# Design review: a nanobody against a bacterial MIP18 family-like domain

The target is a bacterial protein containing a MIP18 family-like domain, and the binder is a 121-residue nanobody. All structures and outcomes here are computed, not measured.

Target: MDQNDPKADIIEALKQVYDPEIPVNIHDLGLIYDIDVDDGGKARILMTLTAPACPVAGILPGQVEQAAKAVEGISDAEVELVWDPPWSQERMSEEARLQLGLM

Starting design: QVQLQESGGGLEQPGGSLRLSCATSGVLSSHTPIGWYRQAPGKQRELVATFLSAYVIVYADFVEGRFTISRDNAKNTVYLQMNGLRPEDTAVYYCHARQFSADPTTAEDYWGQGTQVTVSS

Numbering is sequential along each chain, not an antibody scheme.

In the starting design, CDR2 lies across several target loops. Binder L52 meets target I22, M92, L100 and L102, and binder V56 sits against target I22, T50 and W87. In CDR1, H31 hydrogen bonds to the backbone of target E21. CDR3 reaches target Y18, P23 and the helix carrying Q99 and L100. Each mutant is compared with its parent, the best design up to that point.

## CDR2 and CDR3

Following V56P+I57Y+F100E, this binder is predicted to bind far less tightly than the parent, and no reliable pose emerges. Proline may distort CDR2 where V56 packs, and glutamate puts a charge where the F100 ring meets target P23, Q99 and L100. The parent's I57 only grazes target Q89. No single edit can be blamed.

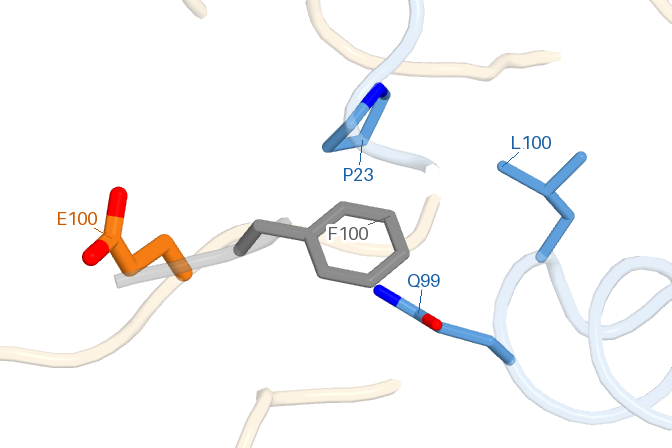
F100E laid onto the parent's pose by target P23, Q99 and L100, with the old side chain gray, the new one orange and target residues blue. These views use one predicted model apiece and draw its polar contacts as dashes; a bond that most other predictions lack is treated as absent in the text.

The predicted binding call for V58F is a large loss. In the parent, this CDR2 valine rests on target Q89, while the mutant cannot be placed with confidence. The contacts offer no explanation.

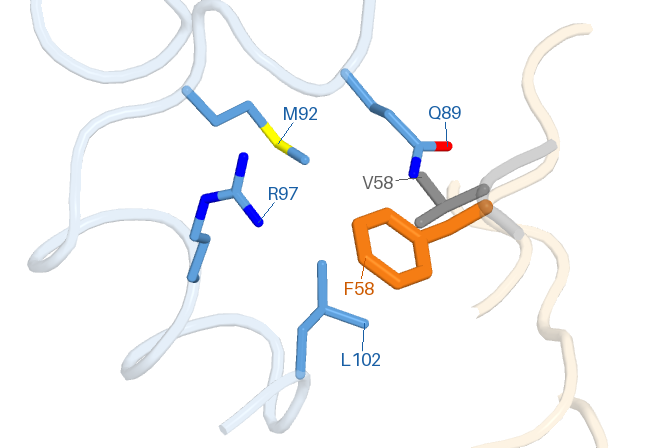
V58F near target Q89, M92, R97 and L102.

The F100R mutant is expected to show weaker binding than the parent, and its pose is uncertain. The phenylalanine covers target P23, Q99 and L100, a largely nonpolar patch that probably suits a ring better than a charged side chain.

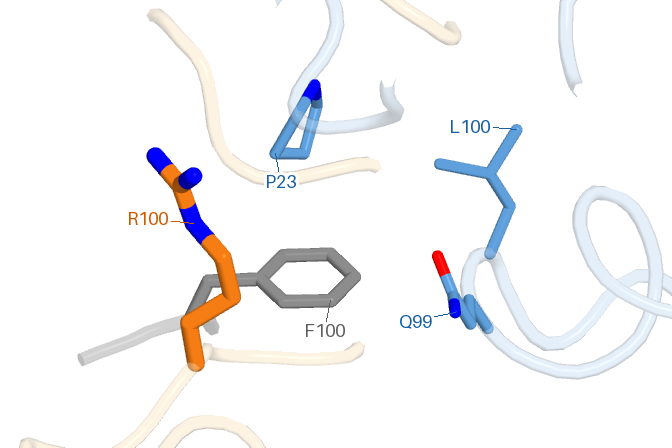
F100R near target P23, Q99 and L100.

Here is the call for Y55E: predicted binding is about flat. The CDR2 tyrosine lies against target E21, A53, C54 and P55. Glutamate gives up that packing and sits near the like charge of target E21, so the ring appears dispensable.

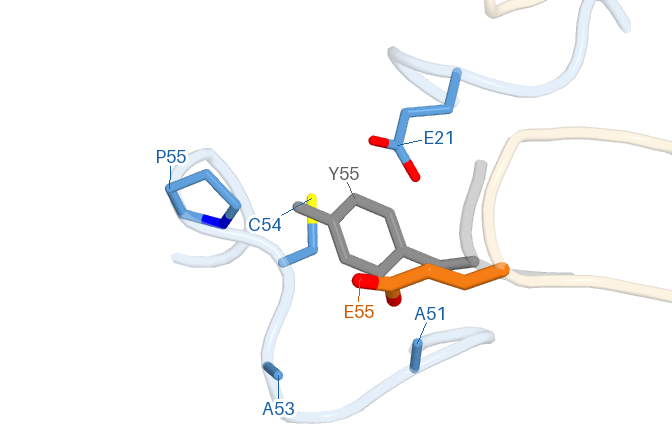
Y55E near target E21, A51, A53, C54 and P55.

With L52Y+V56H+V58N, the binder is predicted to bind much less tightly, and the model settles on no pose. Larger or more polar residues replace the aliphatic side chains facing target I22, W87, Q89 and nearby leucines. That plausibly spoils a close hydrophobic fit, though the edits cannot be separated.

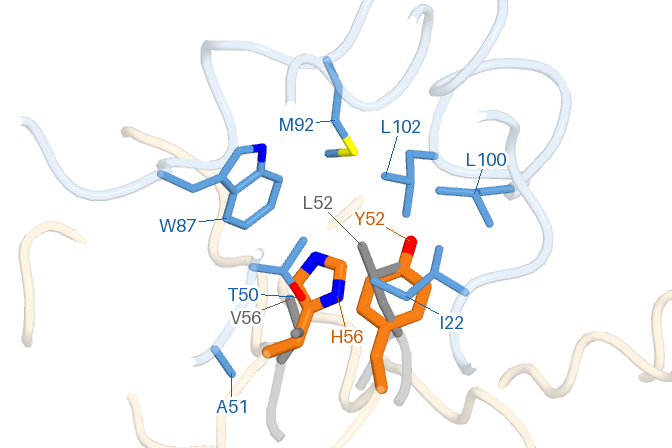
L52Y and V56H laid onto the parent's pose among target I22, W87, M92, L100 and L102.

## CDR1 and CDR2

For I34V, the predicted binding call is essentially no change. Neither side chain at this CDR1 position keeps steady contact with the target, so losing a methylene group probably matters little.

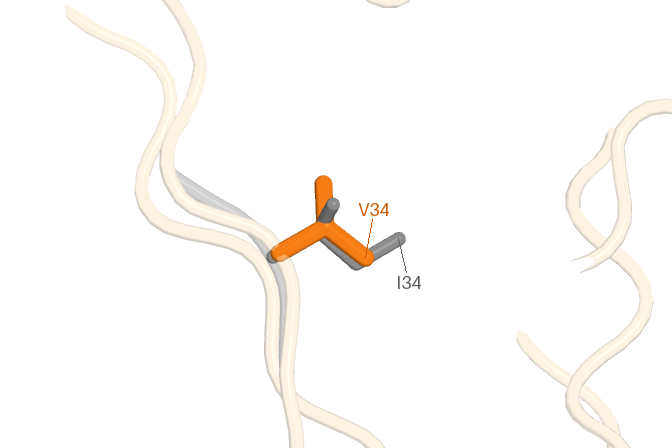
I34V, with no target residue close enough to be drawn.

The S53M mutant is expected to bind far more weakly than the parent, with no dependable pose. This CDR2 serine sits against target E21, where there may be too little room for methionine. The starting design remains the parent.

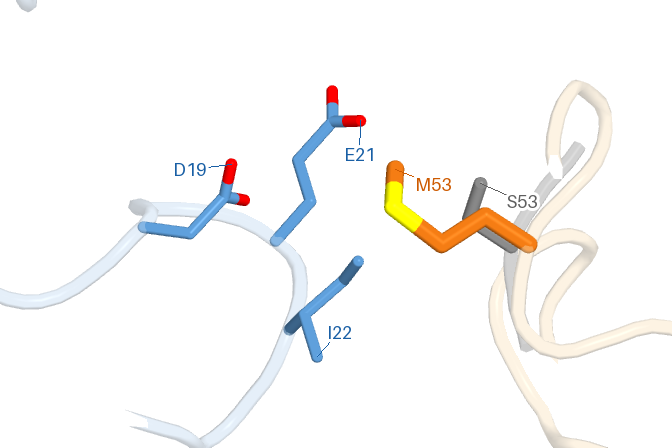
S53M near target D19, E21 and I22.

The call for H31R+P33L+V58F is that predicted binding is up, and this mutant becomes the parent. Binder L33 packs against target P23 and L100, where proline only brushed L100. Binder F58 extends beyond target Q89 to M92 and L102. Binder R31 trades the histidine's hydrogen bond for light contact along the target's D19 to P23 loop. Elsewhere, binder D61 is no longer near the like charge of target E90, while R98 loses its bond to target Q99.

Since V58F alone is a large predicted loss, its effect evidently depends on the CDR1 edits. The added nonpolar contact may help, but no one edit earns the credit.

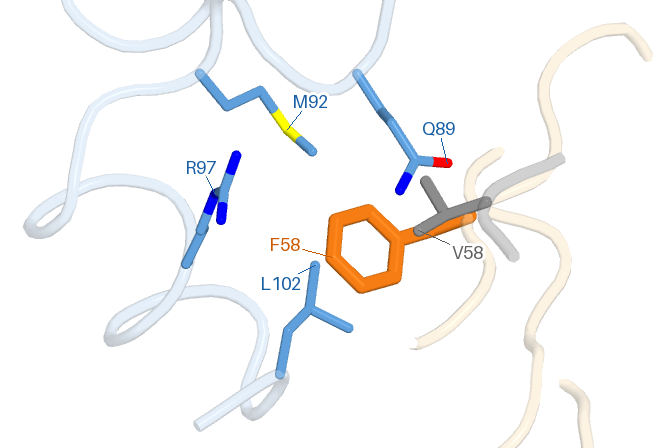
V58F in the triple mutant, near target Q89, M92, R97 and L102.

Following Y55E on this new parent, the binder is predicted to bind more tightly, and the edit is carried forward. Of the tyrosine's contacts, glutamate keeps only target A51. Meanwhile binder R31 gains a hydrogen bond to the backbone of target D19, and L52 regains target L100, although a few other contacts lapse. The same edit is neutral in the starting design, so the benefit may come from letting R31 settle onto the loop.

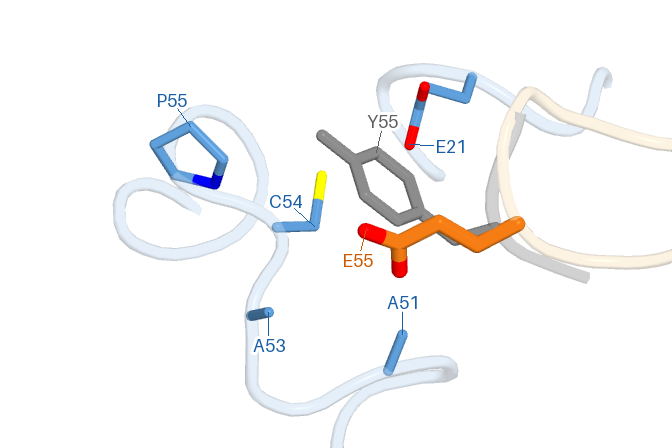
Y55E near target E21, A51, A53, C54 and P55.

The predicted binding call for T32N is roughly no change, and the edit is not kept. The CDR1 threonine has no steady target contact, and asparagine merely skims target E21. Binder L33 loses target P23 at no evident cost.

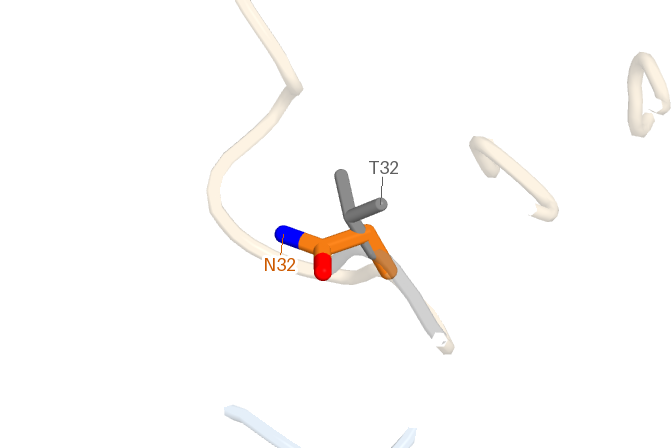
T32N, with no target residue near enough to be shown.

The S53G mutant is expected to show far weaker binding than the parent. Serine touches target E21 and I22, while glycine holds neither, and binder R31 loses its bond to target D19. Taken with S53M, this suggests a snug site that needs a small side chain to fill it.

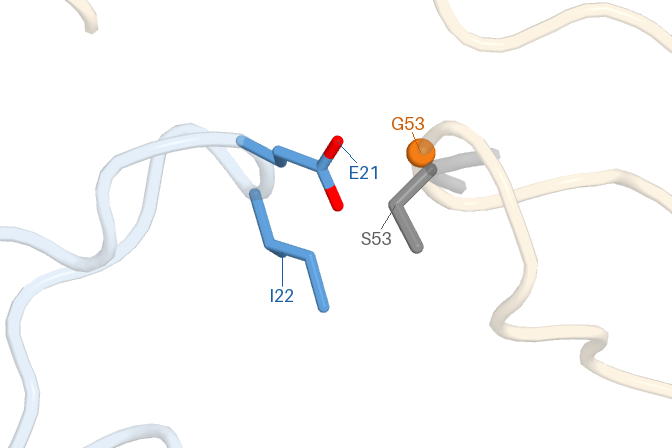
S53G near target E21 and I22.

## CDR3 at the target's Y18 and P23

Here is the call for P104D: predicted binding is up, and the mutant becomes the parent. In the preceding design, the proline rests on target Y18. Aspartate keeps that contact, adds target P23 and hydrogen bonds through the backbone to target Q99. Binder R31 also gains a bond to the backbone of target I22, and F100 packs against target Q99. No salt bridge to the target appears, so the gain may reflect better seating of CDR3.

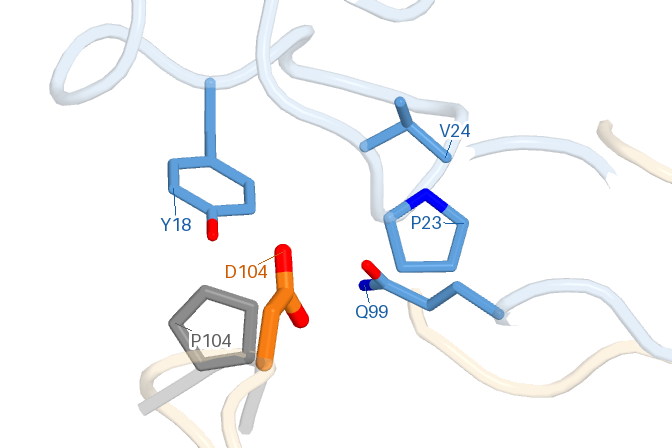
P104D near target Y18, P23, V24 and Q99.

After D104K, the binder is predicted to bind far less tightly. Lysine still touches target Y18 and P23, but the bond to target Q99 disappears, as does the bond from binder R31 to target I22. A long, positive side chain may unsettle both loops, even on this acidic target.

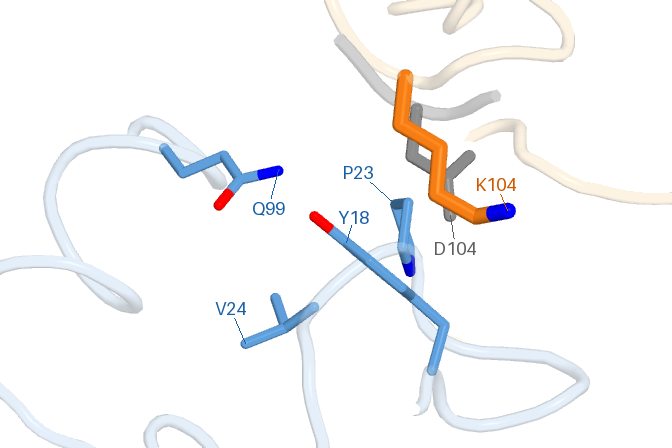
D104K near target Y18, P23, V24 and Q99.

## CDR1 position 33 and the CDR2 face

The predicted binding call for L33V is a loss. Leucine spans target P23 and L100, whereas valine reaches only P23. The shorter side chain seems unable to link the target's loop and helix.

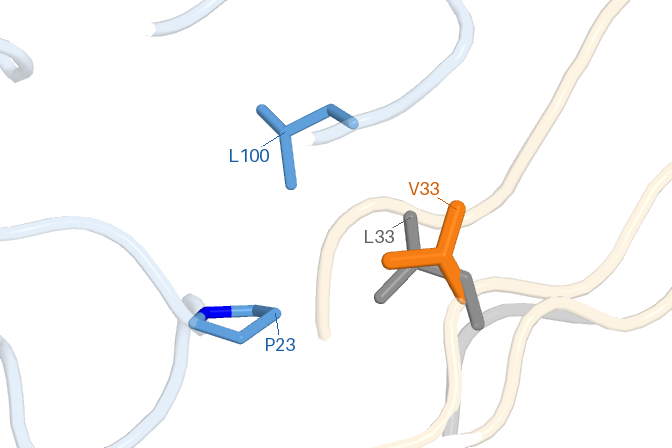
L33V near target P23 and L100.

The L33P+E55R+F58A mutant is expected to bind more weakly than the parent. Binder R55 replaces a like-charge pairing with a salt bridge to target E21. However, P33 only grazes target L100, A58 touches target Q89 instead of L102, and binder I57 loses its backbone bond to target Q89. The lost packing may outweigh the salt bridge, whose own value is not isolated.

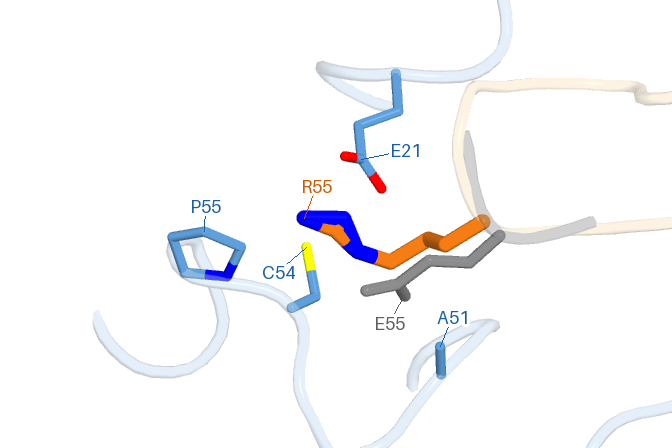
E55R near target E21, A51, C54 and P55.

The call for L33I+V56A+F58W is that predicted binding is sharply down. Binder W58 spreads over target Q89, M92, R97 and L102. But I33 loses target P23, and A56 makes only faint contact with target I22 and W87, where valine packs. A larger ring apparently does not make up for those gaps, and may itself be a poor fit.

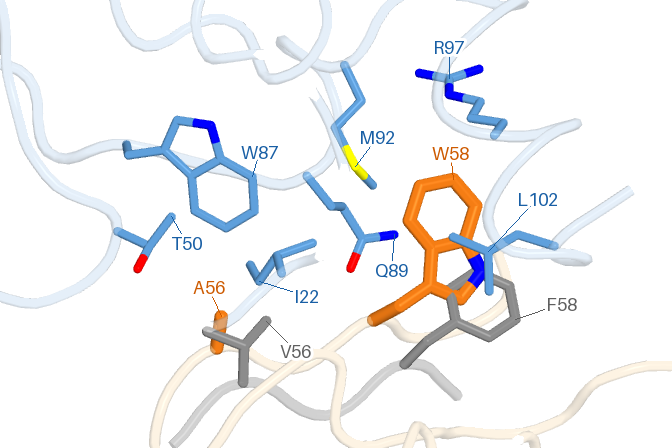
V56A and F58W near target I22, W87, Q89, M92, R97 and L102.

Following L33K, this binder is predicted to bind much less tightly. Lysine loses the leucine's packing and only brushes target L100, G101 and L102. Binder R31 also lets go of target D19, I22 and P23. A charge on this nonpolar patch probably displaces CDR1.

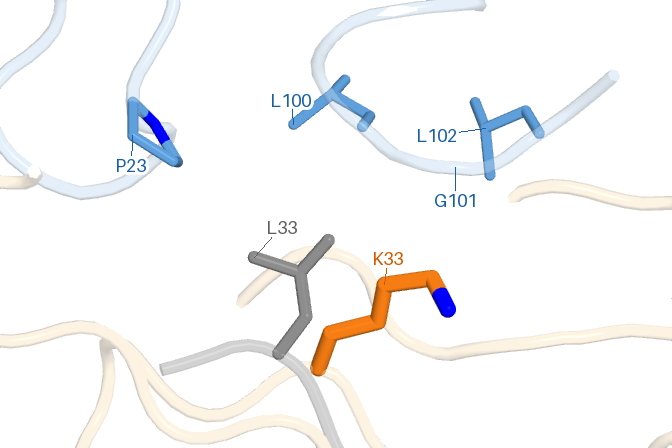
L33K near target P23, L100, G101 and L102.

## The resulting interface

The best design carries H31R+P33L+Y55E+V58F+P104D. It is predicted to bind far better than the starting design, and its interface is modelled with confidence.

Final design: QVQLQESGGGLEQPGGSLRLSCATSGVLSSRTLIGWYRQAPGKQRELVATFLSAEVIFYADFVEGRFTISRDNAKNTVYLQMNGLRPEDTAVYYCHARQFSADDTTAEDYWGQGTQVTVSS

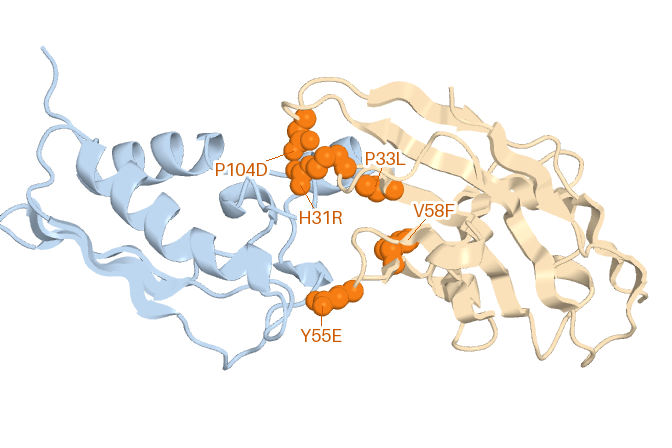
The final complex, with the target pale blue, the binder pale orange and side chains that differ from the start as orange spheres.

## What this target wants

The predictions favor a hydrophobic center edged by backbone hydrogen bonds. Leucine at binder position 33 links target P23 and L100, and F100 covers target P23 and Q99. Binder L52 and V56 pack around target I22, while L47 and F58 meet target L102. Phenylalanine at 58 is supported only alongside R31 and L33.

At the edge, binder R31 bonds to the target backbone from D19 to I22. Binder R98 and D104 bond to target Q99, and binder I57 to target Q89. The predictions favor serine at binder position 53 and aspartate at 104. Glutamate works at 55 despite nearby target E21, and binder positions 32 and 34 tolerate the conservative edits tried.

The predictions argue against a shorter or charged side chain at binder position 33, a charge at 100, glycine or methionine at 53, and lysine at 104. Every combination that replaces V56 also fares much worse. Edits at 55 and 58 behave differently in different backgrounds, so they are best retested whenever CDR1 changes.